The target is YubI, a bacterial antirestriction protein, and the sequence used here may cover only one domain of it. Its binding site is a mostly helical surface that mixes hydrophobic, polar and charged side chains.

Target sequence: MYHARQTMLNVEESDRLSFLPDLFGNDFLAGEMQVYALAEKHITDYCGGFWHFIRIPEGGGYMMPDGDRFHLTNPDNWFDRSVSADAAGVIITALAINRRIWLHHERGDAALIRHLMLRESQLWNFIDSHDECAAIYAALD

The binder is a nanobody, a single antibody domain with three variable loops, CDR1, CDR2 and CDR3.

Starting sequence: QVQLVESGGGLVQPGRSLRLSCAASGYDLGHSYQAWYRQAPGKQRELVASIYGRIRKNYADSVKGRFTISRDNGKNTVYLQMNSLKPEDTAVYYCNVGFSLYWGQGTQVTVSS

Computed backbone of the complex, before any changes:
């Protein structure tokens, strides 16, 4: 019998073993923690929970919080809206990749910076076609 | 293999405008980080303007309202429109892409009467 847990274990088990290193390179433990820290900072009712790993067909991907909708705030650009879990995941992952690039720029790891910049580019191209692209861009200002 | 070609610098009178261009080859600018820095003689290199993503732009306080950074992905080129130029803007201007990874050769901007 097929059910959602079996589908997640098949993709997530083999895919989760490689997903985070594919996204964040050898920085993946810190990258994952950055995502959780940013979720706690920007999602007003964040209470933890499961995170899905979503691959983008053209390469790269994002982490997505389990749920339906999330209320995100960003005081730096006055963003204050509810968005889908998918849009929330895209926003938080984009912010995380950017912060990891900036940190490694200061540390001089050119290979890791080049990798993270590729993942960032792939995510931004995905945002351009997203149904919620206006909200995502408003959040990332 | 990555090349950044800066152009548009020169000698101009105060109050005039210049447009700097930085054409990239071997590297797709996309929505990644690009910036213009400048360095005057005897001073440290300073950030002038940056663009990240589609809409995030930052400017040094000294150029805010006078300079505009933009990007044309079709031409793989980043621009700096410099209006109301002052003698204090005299410097070598550098295009920077990929954070610290790639730098142009610099283009001289001189503002004097």
């Amino acid at each position: 019998m097929y059910h959602a847990r079996q589908t997640m274990l098949n993709v997530e088990e083999s895919d989760r073993l490689s997903f985070l290193p594919d996204l964040f390179g050898n920085d993946f433990l810190a990258g994952e923690m950055q995502v959780y820290a940013l979720a706690e900072k920007h999602i007003t009712d964040y209470c933890g929970g499961f995170w899905h790993f979503i691959r983008i067909p053209e390469g790269g991907g994002y982490m997505m919080p389990d749920g339906d909708r999330f209320h995100l705030t960003n005081p730096d650009n006055w963003f204050d809206r509810s968005v889908s879990a998918d849009a929330a995941g895209v926003i938080i992952t984009a912010l995380a990749i950017n912060r990891r690039i900036w940190l490694h720029h200061e540390r001089g790891d050119a290979a890791l910076i080049r990798h993270l910049m590729l993942r960032e580019s792939q995510l931004w191209n995905f945002i351009d076609s997203h149904d919620e692209c206006a909200a995502i861009y408003a959040a990332l200002d | 293999q990555v090349q950044l070609v800066e152009s548009g610098g020169g000698l101009v009178q105060p109050g005039r405008s210049l447009r700097l261009s930085c054409a990239a080859s071997g590297y797709d600018l996309g929505h990644s980080y690009q910036a213009w820095y400048r360095q005057a003689p005897g001073k440290q290199r300073e950030l002038v303007a940056s663009i990240y993503g589609r809409i995030r732009k930052n400017y040094a306080d000294s150029v805010k309202g006078r300079f505009t950074i933009s990007r044309d992905n079709g031409k793989n080129t980043v621009y700096l429109q410099m209006n109301s130029l002052k003698p204090e803007d005299t410097a070598v201007y550098y295009c920077n892409v990929g954070f610290s990874l790639y730098w142009g050769q610099g283009t001289q901007v001189t503002v004097s009467s």

Residues are numbered sequentially along each chain, not by an antibody scheme. Every structure and every verdict on binding is a prediction from a modeled interface, not a measurement. The starting design cannot be placed reliably on the target, so its contacts are unknown. It serves as the best design so far until a variant surpasses it.

The first trial makes the replacement Y27F in CDR1, removing a hydroxyl group from an aromatic ring. The predicted interaction between the target and this variant is essentially unaffected. Its placement remains uncertain, and Y27 stays.

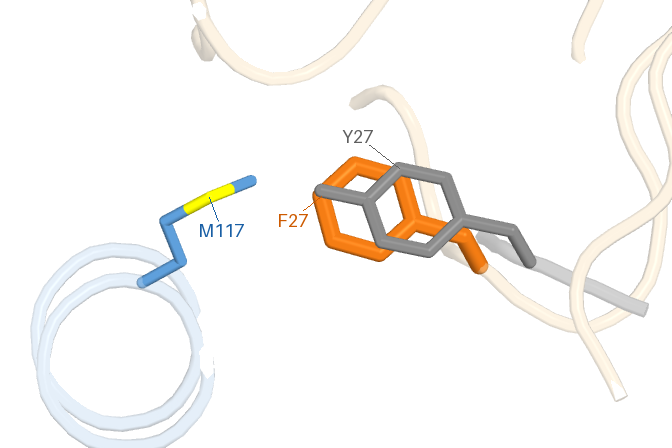
Y27F is shown with target M117, with the old side chain in gray, the new one in orange and the target residue in blue. Dashes in these pictures mark polar contacts in a single prediction; the description keeps to bonds found in a majority of the models.

Trial 2, G98D, puts a short acidic side chain in place of a CDR3 glycine. Taken alone, this variant may well bind less tightly than the starting design, according to the prediction. There is no dependable pose to explain why, and the glycine is retained.

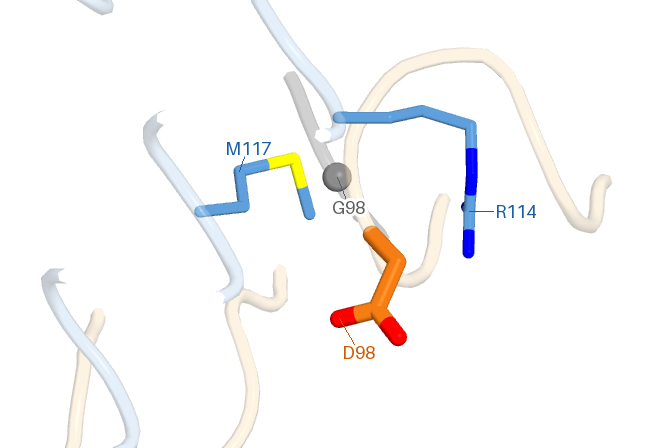
G98D is shown with target R114 and M117.

In trial 3, I55S exchanges a branched hydrophobic residue in CDR2 for a small polar one. The binder bearing I55S is predicted to stick to the target worse than the starting design. It too lacks a settled position, so the replacement is dropped without a structural explanation.

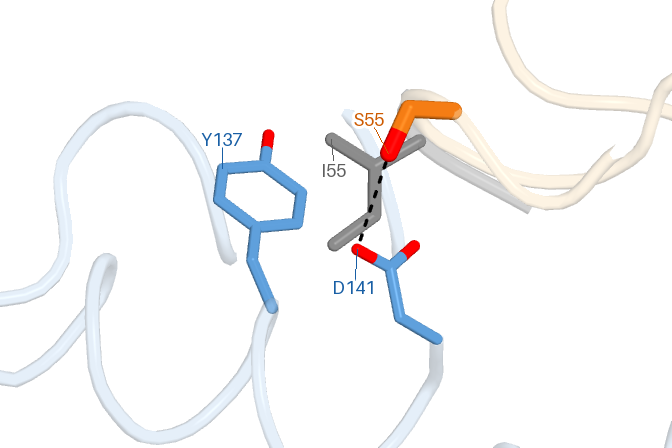
I55S is shown with target Y137 and D141.

Trial 4 combines R54I and I55K, which shift a positive charge along CDR2, with F99H and L101W in CDR3. The computed result is probably a loss in affinity. With no trustworthy contacts, the loss cannot be traced to any one replacement, and none is kept.

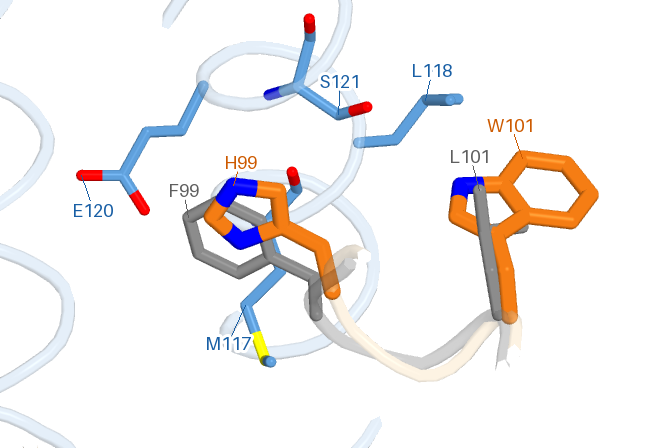
F99H and L101W are shown with target M117, L118, E120 and S121, with the old binder laid onto the new pose.

Trial 5 tests G98F, placing a large aromatic ring in CDR3. The predicted interaction suffers, and the binding mode is still unresolved. Since both an acidic and an aromatic side chain fare worse, this position may need the small size or backbone freedom of glycine, which stays.

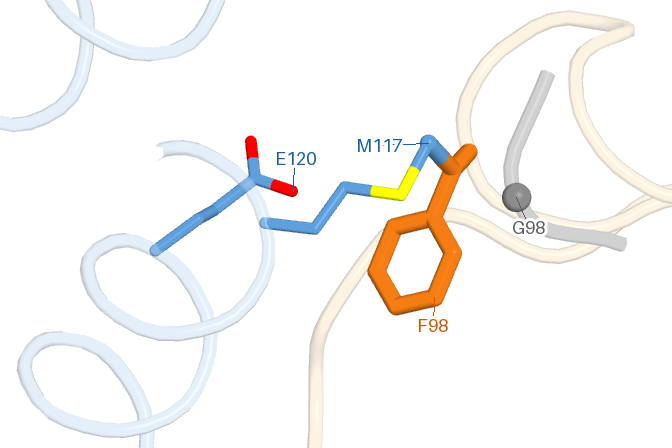
G98F is shown with target M117 and E120.

Trial 6 makes Y52Q, R54I and R56H in CDR2, along with L101W in CDR3. As modeled, the variant may well bind less tightly than the starting design. It gives up an aromatic ring and two positive charges in CDR2, but no reliable pose shows whether these matter. The starting design stands.

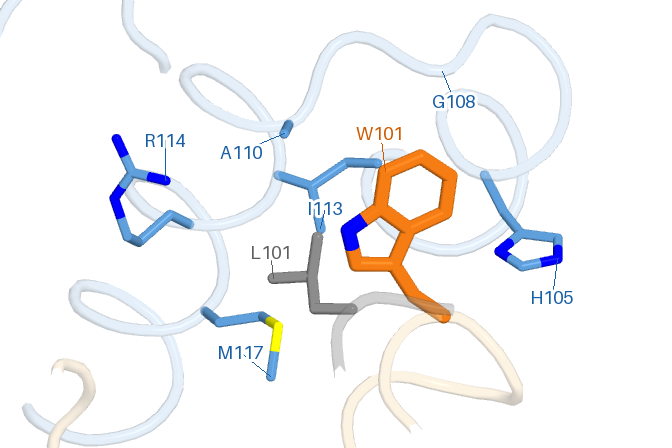
L101W is shown with target H105, A110, I113, R114 and M117.

Trial 7, F99Y, adds a hydroxyl group to an aromatic ring in CDR3. The binder bearing F99Y is predicted to stick far better than the starting design, and it becomes the best design so far. The complex now has a well-defined pose. Binder Y99 lies against target I101, W102 and M117 and forms hydrogen bonds with target N98 and E120. Tyrosine probably suits this spot because its ring covers hydrophobic surface while its hydroxyl, which can both donate and accept a hydrogen bond, satisfies the polar groups alongside.

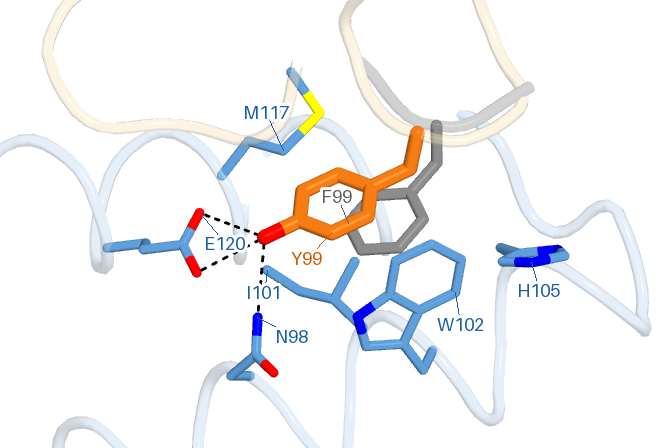
F99Y is shown with target N98, I101, W102, H105, M117 and E120.

Trial 8 applies Y27S, Y52Q, G53L and S100E to that design. Beforehand, binder Y27 rests on target M117, G53 grazes target W124, and S100 meets target H105. Binder Y52 packs against target N98, E120 and W124, hydrogen bonding to the latter two. The prediction points to a large loss in affinity, and the set is discarded. The defined pose disappears, plausibly because two contacting rings are gone, although the added bulk at 53 or charge at 100 could also contribute.

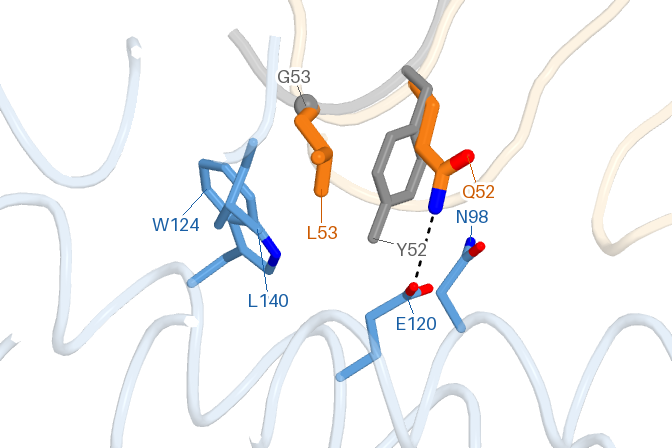
Y52Q and G53L are shown with target N98, E120, W124 and L140.

Trial 9 combines R56L, G98S, Y99L and L101F. Binder R56 lies against target D141, G98 brushes target M117, and L101 sits among target A110, I113 and R114, while Y99 makes the contacts described above. The predicted interaction suffers greatly, and the variant, now without a clear placement, is set aside. Leucine cannot reproduce the side-chain hydrogen bonds of Y99, a likely cause that this trial does not isolate.

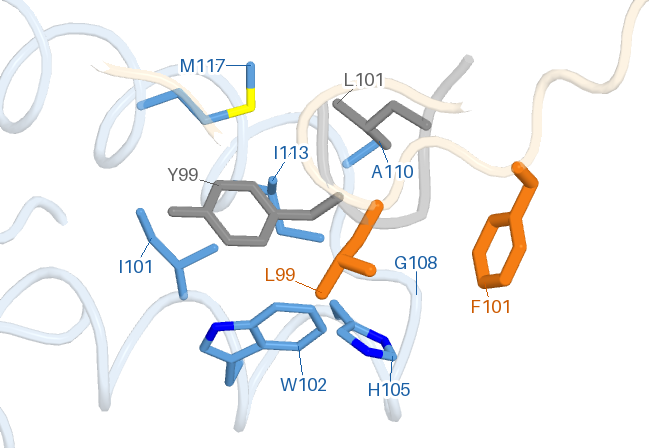
Y99L and L101F are shown with target I101, W102, A110, I113 and M117, with the variant laid onto the earlier design's pose.

Trial 10 makes only Y52R, replacing the CDR2 tyrosine that contacts target N98, E120 and W124. Taken alone, this variant is expected to bind far less tightly than the best design so far, so Y52 stays. Arginine could in principle pair with target E120, yet no credible pose emerges. The site seems to need the flat ring and precisely held hydroxyl of tyrosine more than an opposite charge.

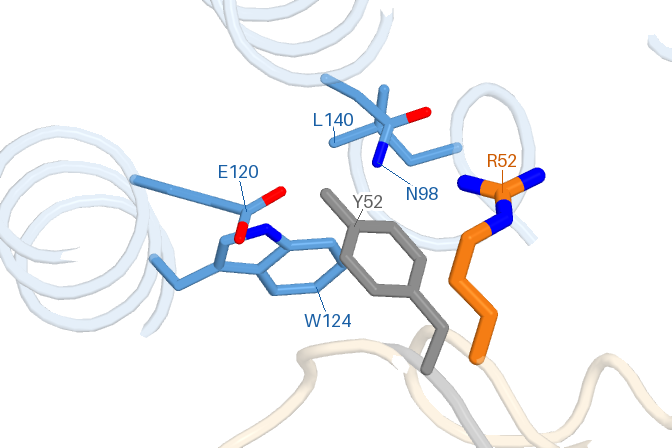
Y52R is shown with target N98, E120, W124 and L140.

Trial 11 is S32N, at a CDR1 serine that only skims target E120. The binder bearing S32N is predicted to stick better than the best design so far, and the replacement is carried forward with F99Y. N32 lightly touches target E120, S121 and W124. The longer amide may fit this partly polar surface more closely, but such faint contacts do not fully explain the gain.

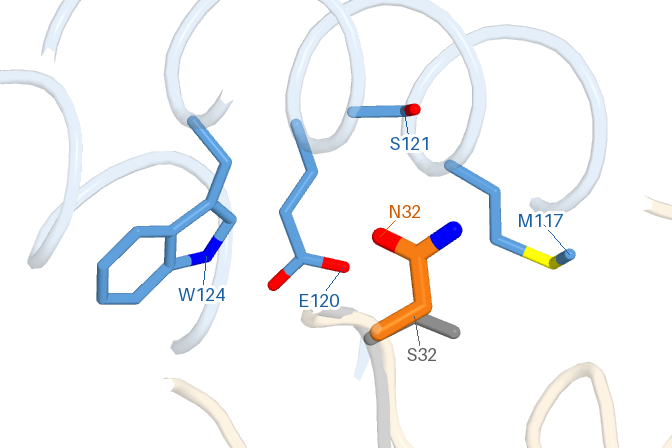
S32N is shown with target M117, E120, S121 and W124.

Trial 12, H31M, changes the neighboring histidine, which leans on target W124 and hydrogen bonds to target D128. The computed result is probably no real difference, and H31 remains. Methionine keeps the packing against W124 without the hydrogen bond, suggesting that the bond adds little or that the new packing compensates for it.

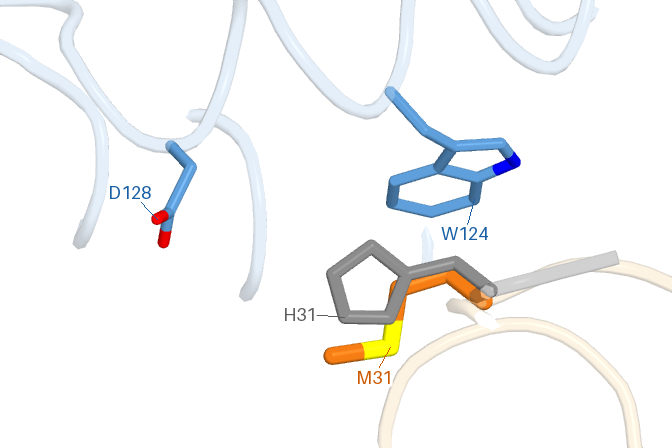
H31M is shown with target W124 and D128.

Trial 13 makes Y33I in CDR1, where the tyrosine rests against target W102. The predicted interaction suffers severely, and the replacement is rejected. The binder can no longer be positioned with confidence. A short, branched side chain probably cannot supply the broad face that an aromatic ring offers to tryptophan.

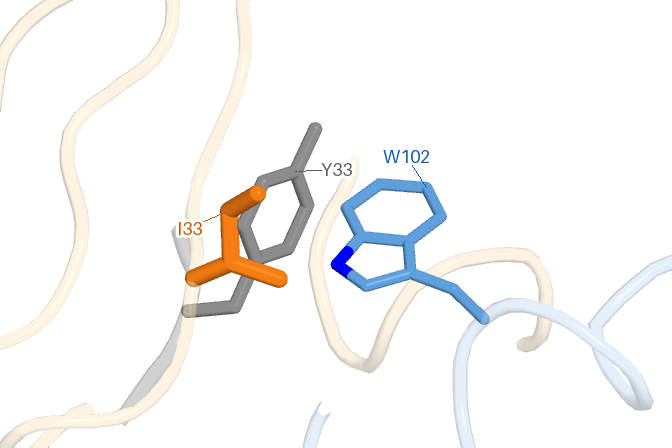
Y33I is shown with target W102.

Trial 14 tests I55R, at the CDR2 isoleucine that touches target D141. By prediction, this variant may well bind more tightly than the best design so far, and it takes over that role. R55 maintains the contact and adds a salt bridge to D141. A long, positive side chain plausibly suits this acidic neighbor better than a hydrocarbon does. Serine, tried here in the starting design, offers neither the reach nor the charge.

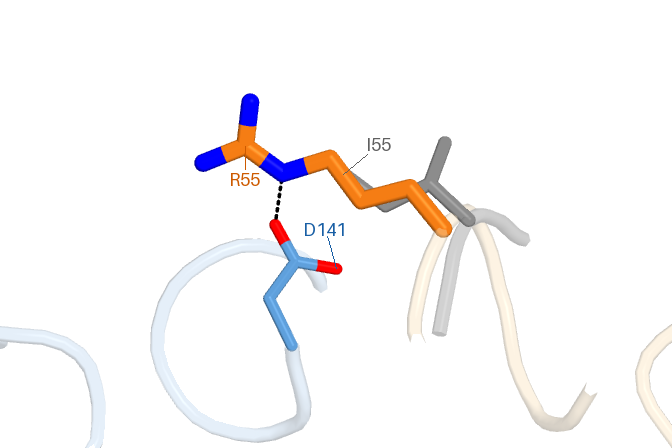
I55R is shown with target D141.

Trial 15, G30K, places lysine at a CDR1 position with no consistent target contact. The binder bearing G30K is predicted to stick about as well as the best design so far, and it is not adopted. K30 forms a salt bridge with target D128, and binder H31 gains packing against the same residue. The cost of ordering a flexible lysine and stripping water from the charges may cancel their attraction.

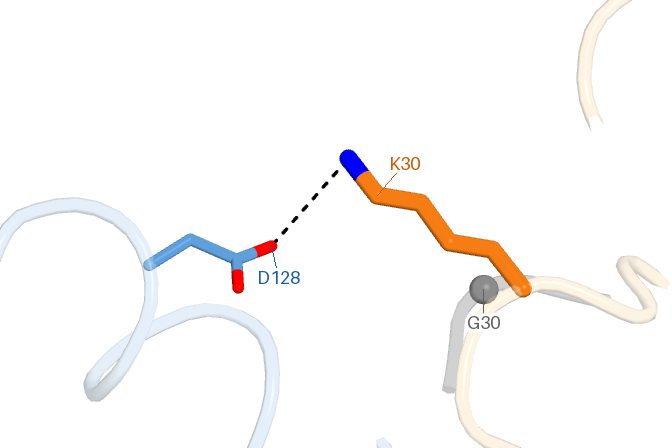
G30K is shown with target D128.

Trial 16 combines L29V, G30K and Y33W in CDR1 with S100G in CDR3. Binder L29 and G30 have no lasting target contacts, Y33 lies on target W102, and S100 at this stage only grazes target H105 and I113. The computed result is probably a gain in affinity, and all four replacements are carried forward.

V29 still makes no steady contact, K30 pairs with target D128, W33 packs against target W102, and G100 just brushes target H105. A hydrogen bond from binder N32 to target S121, present in the preceding design, is lost. The larger ring at 33 or the flexibility at 100 may help, but no replacement can be credited separately, and G30K alone makes little difference.

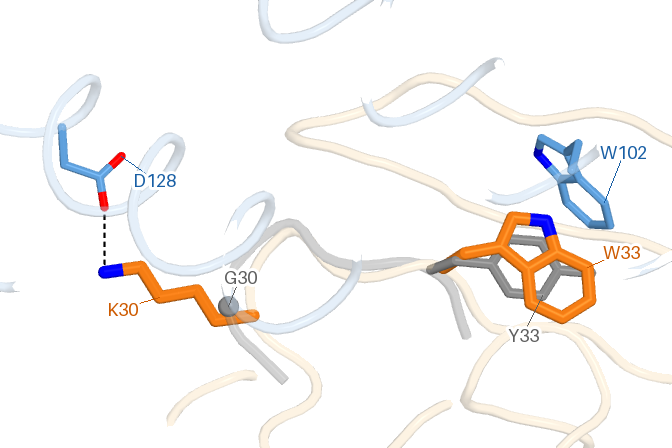
Y33W and G30K are shown with target W102 and D128.

Trial 17, G100Q, gives a long polar side chain to the CDR3 position that brushes target H105. The predicted interaction suffers, so G100 stays. Q100 both packs against H105 and hydrogen bonds to it, so the contacts do not explain the loss. One possibility is that the loop adopts its bound shape more easily with glycine.

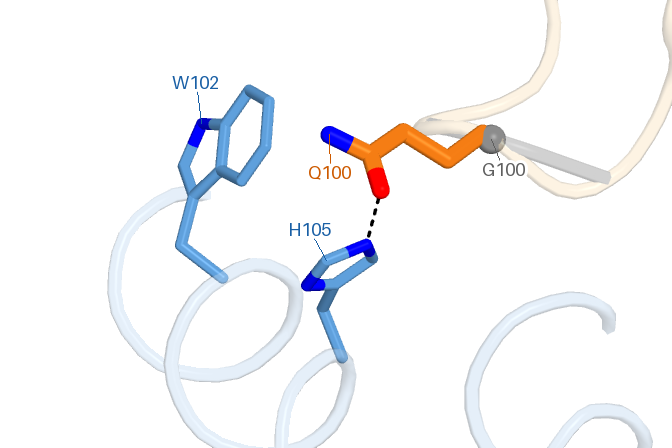
G100Q is shown with target W102 and H105.

Trial 18, Y27W, enlarges a CDR1 ring that now makes only glancing contact with target M117. As modeled, the variant may well bind about as tightly as the best design so far, and Y27 is retained. W27 packs more fully against M117, and binder Y99 gains contact with target I113, but the extra packing apparently brings no net benefit.

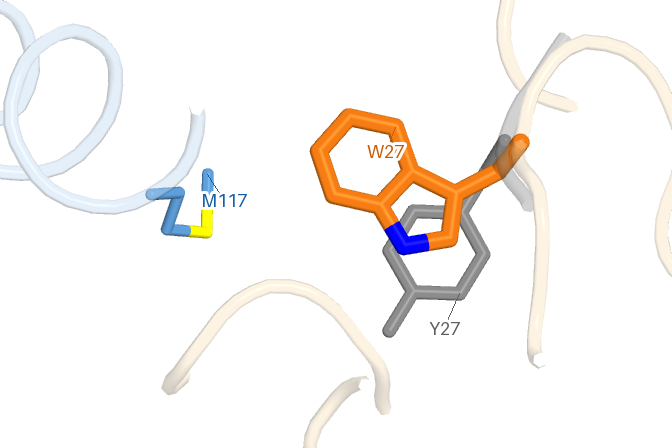
Y27W is shown with target M117.

The best design overall comes from trial 16 and carries L29V, G30K, S32N, Y33W, I55R, F99Y and S100G. It has a confidently modeled interface and is predicted to bind far better than the starting design.

Final sequence: QVQLVESGGGLVQPGRSLRLSCAASGYDVKHNWQAWYRQAPGKQRELVASIYGRRRKNYADSVKGRFTISRDNGKNTVYLQMNSLKPEDTAVYYCNVGYGLYWGQGTQVTVSS

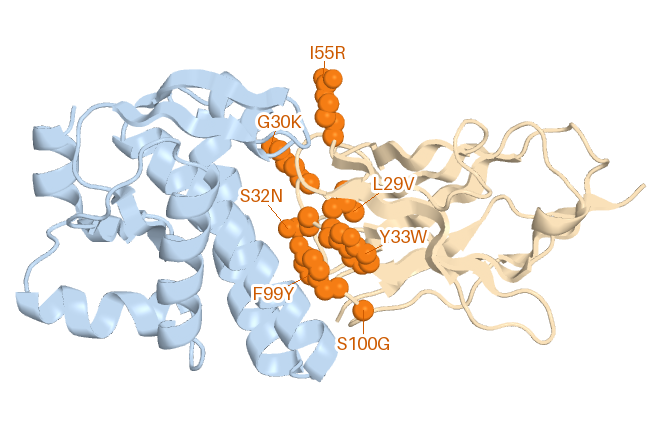
The whole final complex is shown with the target in pale blue, the binder in pale orange and the side chains that differ from the start as orange spheres.

Against this target, the predictions favor aromatic side chains at binder positions 33, 52 and 99. Y99 and Y52 combine ring packing with hydrogen bonds, both reaching target E120, while tryptophan or tyrosine at 33 covers target W102. Around this core, binder L101 meets target A110, I113 and R114, and binder R54 and R56 lie against target Y137 and D141, respectively, though none of these three is tested alone. Histidine or methionine at 31 serves to pack against target W124.

The predictions also favor asparagine at 32 and arginine at 55, although neither is among the firm contacts of the final model. The salt bridge from binder K30 to target D128 persists but seems to add little by itself, and position 27 tolerates the other aromatic rings tried. The changes to avoid are removing the hydroxyl at 99, giving up the ring at 33 or 52, and replacing the glycines at 98 and 100 with larger residues like those tested. Added contacts alone do not ensure a gain in predicted affinity.